# Mutating a minibinder against a ribonuclease P protein

The target was the protein component of ribonuclease P from Chitinophagaceae: MAKPFGLGKKEKLKSRKQIDTLFASGKSFTVFPIRVTYRFVSSADEHHAQIGVTVSKRYFKKAVDRNKVKRLLREAYRLQKAELAGQLQQSKLKAYLFFIYTDKTIASFDVFKTAMSACLRKLQNKLATVHEDTV

The starting design was a 63-residue minibinder: SPEDEEADKEDFLEAVRMFRLMLSPEKAAQLQRVADRLERKHPGDYASAQDELIPAFFSIAAQ

Here is the predicted structure of the unmutated complex.
Amino acid sequence: MAKPFGLGKKEKLKSRKQIDTLFASGKSFTVFPIRVTYRFVSSADEHHAQIGVTVSKRYFKKAVDRNKVKRLLREAYRLQKAELAGQLQQSKLKAYLFFIYTDKTIASFDVFKTAMSACLRKLQNKLATVHEDTV
Amino acid sequence: SPEDEEADKEDFLEAVRMFRLMLSPEKAAQLQRVADRLERKHPGDYASAQDELIPAFFSIAAQ
Repeated sequence: MAKPFGLGKKEKLKSRKQIDTLFASGKSFTVFPIRVTYRFVSSADEHHAQIGVTVSKRYFKKAVDRNKVKRLLREAYRLQKAELAGQLQQSKLKAYLFFIYTDKTIASFDVFKTAMSACLRKLQNKLATVHEDTV
Repeated sequence: SPEDEEADKEDFLEAVRMFRLMLSPEKAAQLQRVADRLERKHPGDYASAQDELIPAFFSIAAQ
């Protein structure tokens, strides 16, 4: 019975390249109205995400409005973080995530939830691809 | 107000800390120098400093 020996040198090079890409610094993407910048790192003892949030631009001159946007970003993350957190634990990775709000007005919470869900799915897909290739 | 200024300062410093964690050591040091310059450029106005910090981070990260 032939074993799948296709995990040889060529697949290891591909996985190492995907690992290097995953750990690259300064990466970002946007799911309007949220921009995400992120970095994954190997960690011996911390396997979770550390997040930051901010509003972009001077469109929110009042601190109360900026604080409301930041609270909405954190809440949308908190409600939906469980799958990514599980993947980080399984992969023994730490993540640094920074969420930047880019719209001029405060959207409904449903908009925050939907955009955050898409952001987290993109991050989860990046981890799934590397994990699948390196196993 | 003084309370708003202190909250904006805390936000700015948190952004600097998080951005540095996302950069190589050399680029993190560069970001810190930019952050220090922005504090001097916008004395007591950390919201304006932060508005400039964000595009500076992406510019440094793209180098």

The target site combined a sheet carrying T37, I51, Y96 and F98, a basic helix carrying R66 and K70, and loops around G26 and K57. The binder's first helix laid hydrophobic side chains on the sheet and paired D8 and D11 with the basic helix. Its third helix reached the K57 loop through D51 and the sheet through F57 and F58.

All structures and effects described here were predicted by a model, and none was tested in the laboratory. Each step mutated the reference, meaning the best design up to that point.

## Step 1: F19M

F19M scored far below the starting design. Both side chains rested against target F98, but the third helix lost contacts from F58 to target T37 and from A61 to target G26. Flexible methionine may have supported the binder's helices less well. The starting design remained the reference.

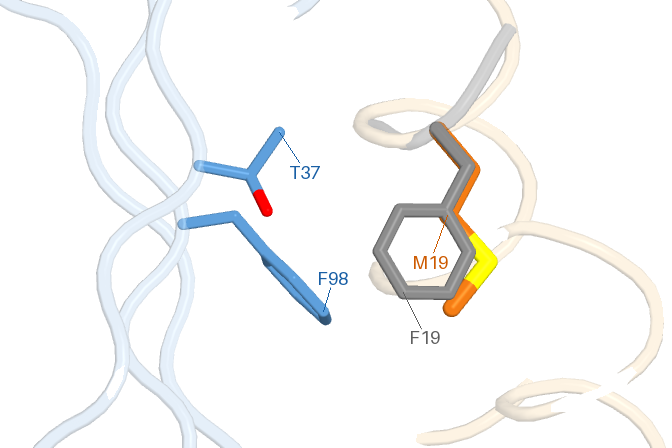
F19M is shown near target T37 and F98, with the old side chain gray, the new one orange and target residues blue. Each close-up shows one of several predicted models, with close polar atoms joined by dashes; a bond that most other predictions lack is treated as absent in the text.

## Step 2: A15V, D51W and F58Q

Together, A15V, D51W and F58Q had a strongly negative predicted effect and were dropped. The variant could not be placed reliably. Previously, binder A15 had touched target F98, D51 had hydrogen-bonded to the backbone of target K57 and R58, and F58 had covered target R35, T37 and I100. Disturbing any of these could have been responsible.

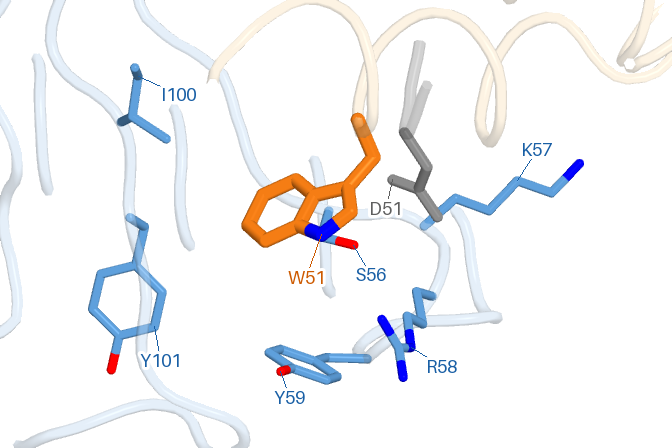
D51W is shown with target S56, K57, R58, Y59, I100 and Y101.

## Step 3: F19L and S48D

With F19L and S48D, predicted affinity was higher, and both were carried forward. Leucine kept the contact with target F98. In the third helix, S48 had lacked a steady partner, whereas D48 formed a salt bridge with target K57. Binder M22 also traded target R39 for Y38. Charge pairing and a better hydrophobic fit were both plausible contributors, but this step did not separate them.

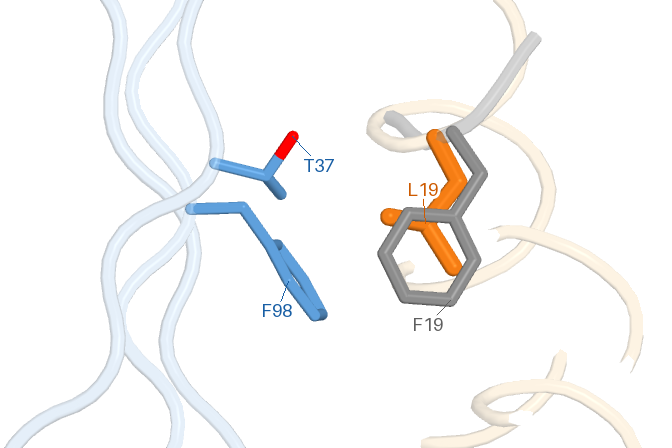
F19L appears beside target T37 and F98.

## Step 4: A7E, D8E and M18V

The combination of A7E, D8E and M18V scored above the reference and replaced it. Where A7 had made no lasting contact, E7 touched target N67 and formed a salt bridge with R71. The longer E8 reached target K70 as well as R66. Binder D11 and E14 both gained salt bridges to target R74, and D4 gained a hydrogen bond to target N67.

V18 kept target I51 but gave up Q50 and F98, and binder M22 lost its backbone hydrogen bond to target G26. Fuller pairing with the basic helix may have outweighed those losses.

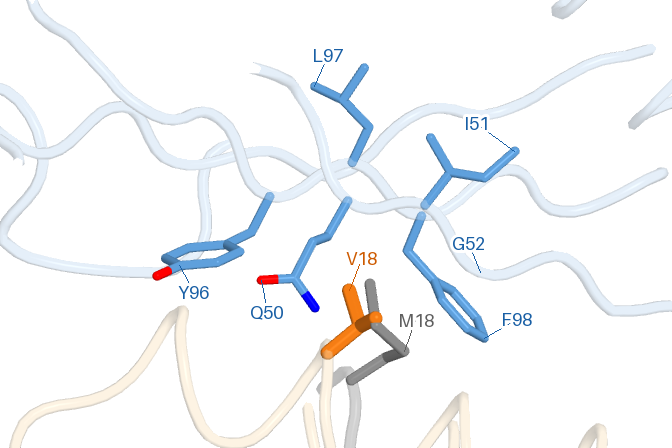
M18V is shown among target Q50, I51, G52, Y96, L97 and F98.

## Step 5: M22I

The predicted effect of M22I alone was positive, so it joined the reference. At the end of the first helix, isoleucine kept target T37, Y38, R39 and Y96, released L97 and F98, and restored the backbone hydrogen bond with target G26. Binder V18 now reached target Q50 and F98, although binder Q50 lost a hydrogen bond to the backbone of target V53. A compact, branched side chain probably seated the helix better.

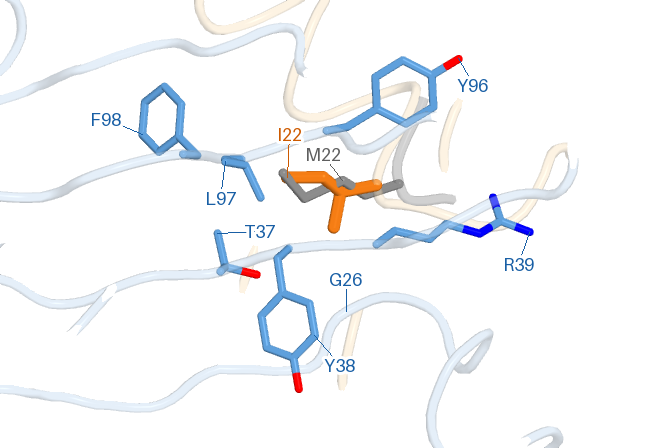
M22I is drawn with target G26, T37, Y38, R39, Y96, L97 and F98.

## Step 6: I22F

Predicted affinity was much lower with I22F, and isoleucine stayed. The ring reached target L97 and F98, but backbone hydrogen bonds from binder residues 22 and 23 to target G26 and R39 disappeared. Binder V18 also left target Q50 and F98. The extra bulk may have wedged the helix away from the sheet, even while touching more of it locally.

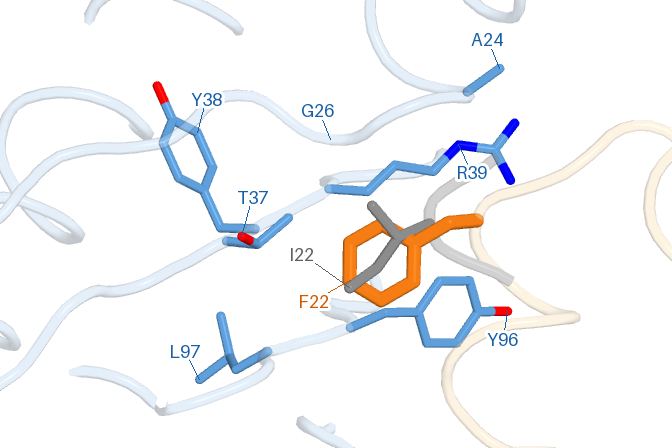
I22F is shown with target A24, G26, T37, Y38, R39, Y96 and L97.

## Step 7: E8T, E14M and A15W

E8T, E14M and A15W together scored far below the reference and were discarded. No dependable binding arrangement emerged. The mutations removed acids that had paired with target R66, K70 and R74, and put a large ring where alanine had met target F98. Lost attraction, crowding or both could explain the result.

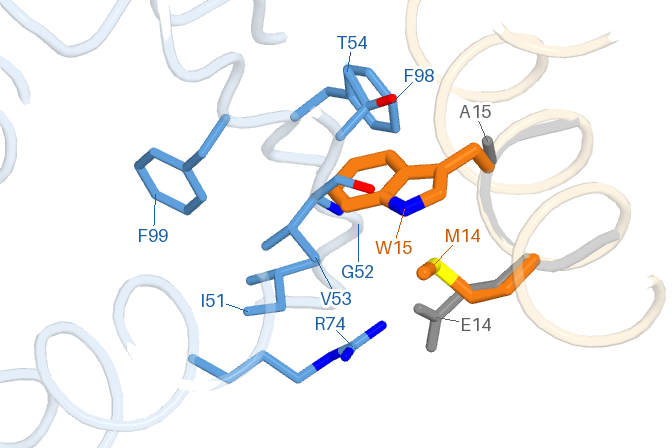
A15W and E14M, laid onto the earlier design's pose, appear with target I51, G52, V53, T54, R74, F98 and F99.

## Step 8: L19F and F58E

Pairing L19F with F58E had a large negative predicted effect, leaving the reference unchanged. F19 still met target F98. E58 made a salt bridge with target R35 but no longer covered T37 and I100. Binder E7 also lost target R71, and V18 lost target Q50 and I51, while I54 gained target I100. The new charge pair apparently could not make up for the losses.

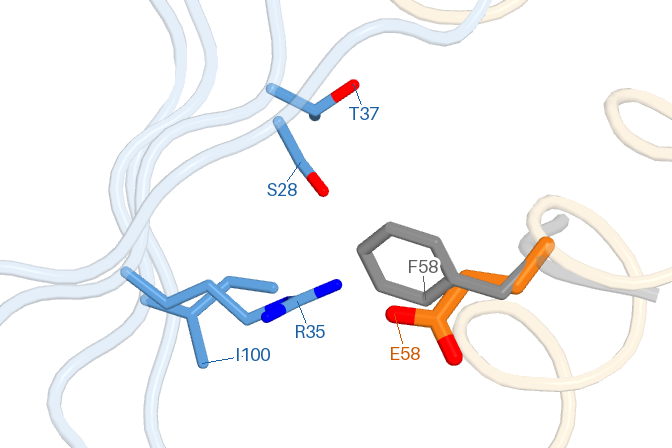
F58E appears with target S28, R35, T37 and I100.

## Step 9: D4T, D51I and F58W

The variant carrying D4T, D51I and F58W scored far below the reference and was set aside. Its position on the target was uncertain. Binder D4 had hydrogen-bonded to target N67, and D51 to target S56 and the backbone of K57 and R58. An isoleucine side chain cannot make such bonds, and tryptophan may have been too large for the patch under F58, but no single cause was isolated.

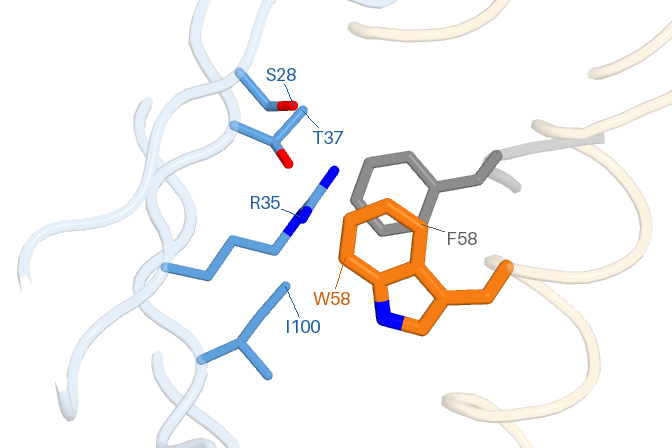
F58W is drawn beside target S28, R35, T37 and I100.

## Step 10: E14T, L19F and I22M

E14T, L19F and I22M lowered predicted affinity and were not kept. T14 only grazed target I51 and G52, in place of a salt bridge to R74. F19 retained target F98, but M22 lacked the backbone bond to target G26, and binder V18 lost target Q50 and I51. This agreed with step 5, though the other mutations may have shared the cost.

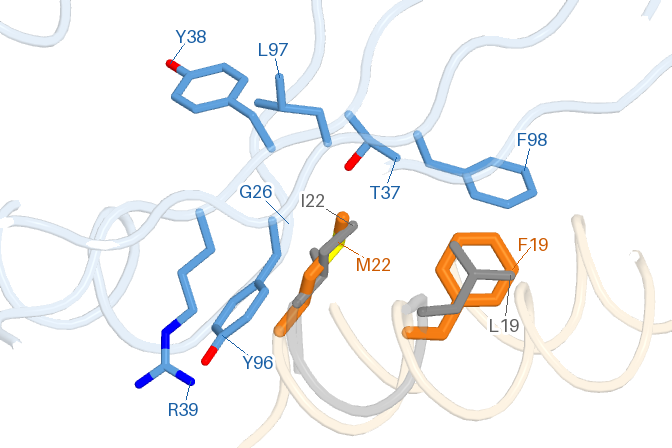
I22M and L19F are shown with target G26, T37, Y38, R39, Y96, L97 and F98.

## Step 11: L19V

On its own, L19V had a strongly negative predicted effect, so leucine remained. Both residues touched target F98, and the contacts did not explain the difference. Valine's shorter reach or weaker preference for helices might have mattered here.

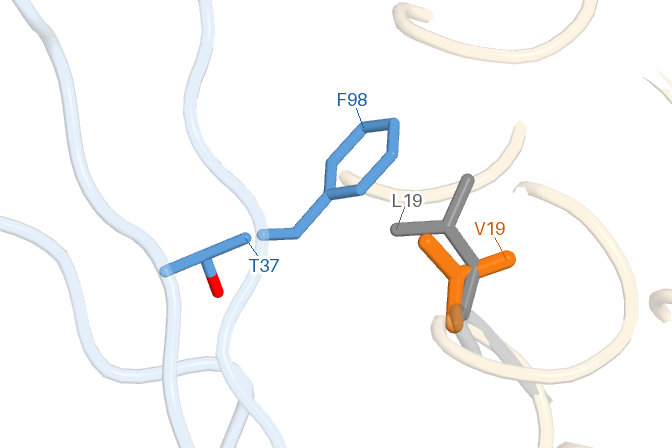
L19V appears near target T37 and F98.

## Step 12: L19M and L21I

With L19M and L21I, predicted affinity was much lower, and the reference stood. M19 still touched target F98, while I21 preserved the contact with target Y96 and the backbone hydrogen bond to R39. The losses lay nearby, between binder V18 and target I51 and in the bond from I22 to target G26. Step 1 made methionine a suspect without clearing L21I.

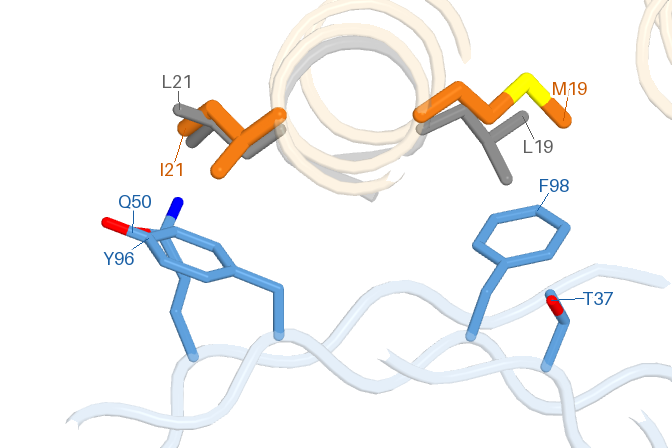
L21I and L19M are drawn with target T37, Q50, Y96 and F98.

## Step 13: L19F and D48S

L19F and D48S, which reversed step 3, scored below the reference and were dropped. F19 touched target T37 as well as F98, and S48 offered target K57 a hydrogen bond instead of a salt bridge. Binder V18 lost target Q50 and I51, and A47 lost target R66. The leucine and aspartate pair was again favored, with the credit still undivided.

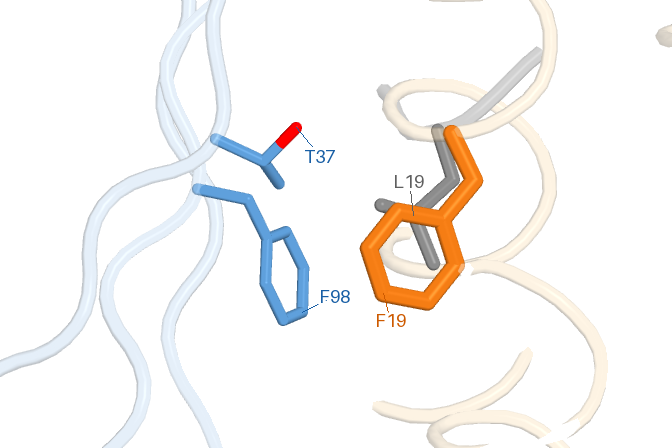
L19F is shown beside target T37 and F98.

## Step 14: E7G, L19Q and S24A

The predicted effect of E7G, L19Q and S24A was negative, and none was retained. Glycine gave up target N67 and R71 and may have loosened the first helix. Q19 still lay against target F98, and loop residue 24 continued merely to brush target S25 and R39. Hydrogen bonds from binder D4 to target N67 and binder Q50 to target T54 also vanished, suggesting a disturbance beyond the mutated positions.

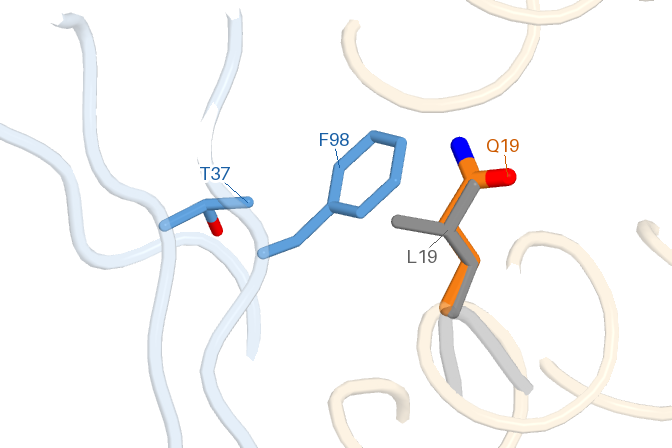
L19Q is drawn near target T37 and F98.

## Step 15: V18Q and I22W

V18Q with I22W scored far below the reference, which stayed in place. The model found no convincing placement for this variant. Glutamine put a polar group where valine had met target Q50, I51 and F98, and tryptophan probably crowded the space beside target T37 and Y96, as phenylalanine seemed to in step 6.

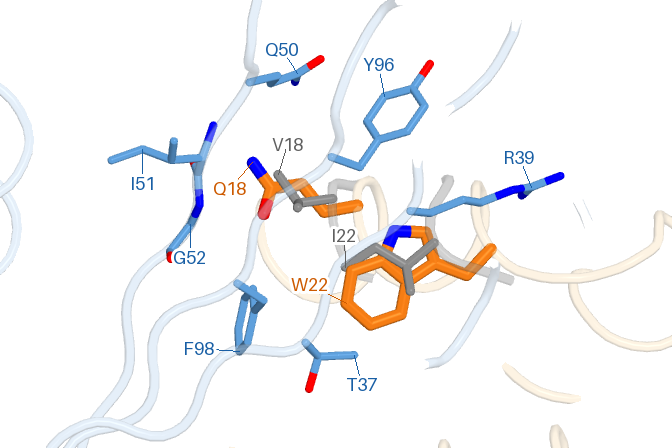
I22W and V18Q appear with target T37, R39, Q50, I51, G52, Y96 and F98.

## Step 16: I22Y

I22Y gave much lower predicted affinity and was rejected. Tyrosine hydrogen-bonded to the backbone of target T37, Y96, L97 and F98, but the bond to target G26 was lost. Further along the helix, salt bridges from binder E8 to target K70 and E14 to target R74 broke, and V18 left target Q50. Accommodating the ring probably shifted the helix at a cost the new bonds did not repay.

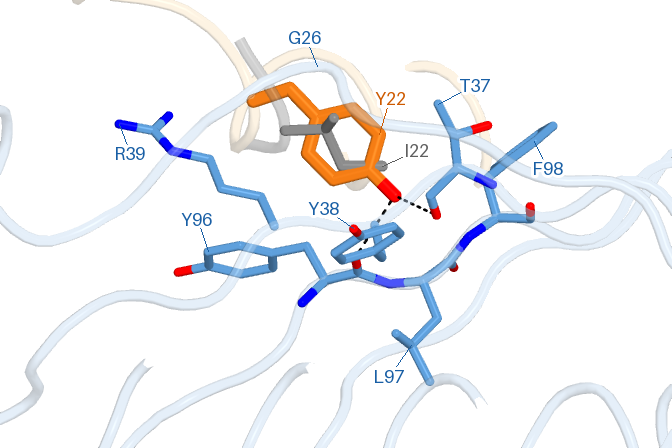
I22Y is shown among target G26, T37, Y38, R39, Y96, L97 and F98.

## The final design

The best design came from step 5 and carried A7E, D8E, M18V, F19L, M22I and S48D. It scored far above the start, with a confidently predicted interface.

Its sequence was: SPEDEEEEKEDFLEAVRVLRLILSPEKAAQLQRVADRLERKHPGDYADAQDELIPAFFSIAAQ

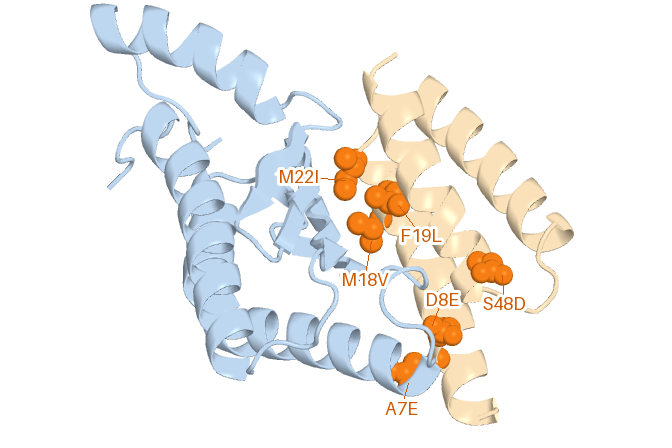
The whole final complex is shown with the target pale blue, the binder pale orange and side chains that differ from the start as orange spheres.

## What this target wants from a binder

The predictions favored an acidic face on the first helix, with D4, E7, E8, D11 and E14 meeting target R66, N67, K70, R71 and R74. A second acidic group, binder D45, D48 and D51, held the target's K57 loop through salt bridges and hydrogen bonds. Every variant that removed one of these acids scored lower, although each also carried other mutations.

On the target's sheet, the predictions favored closely fitted hydrophobic residues: small A15, branched V18, L19, L21 and I22, and aromatic F57 and F58. Single mutations gave the clearest evidence, favoring isoleucine over methionine at binder position 22 and leucine over valine at 19.

The predictions argued against aromatic rings at 22, methionine or valine at 19 and, less directly, replacing F58. An added hydrogen bond or salt bridge was no guarantee of improvement, so each local gain needed weighing against what the rest of the interface lost.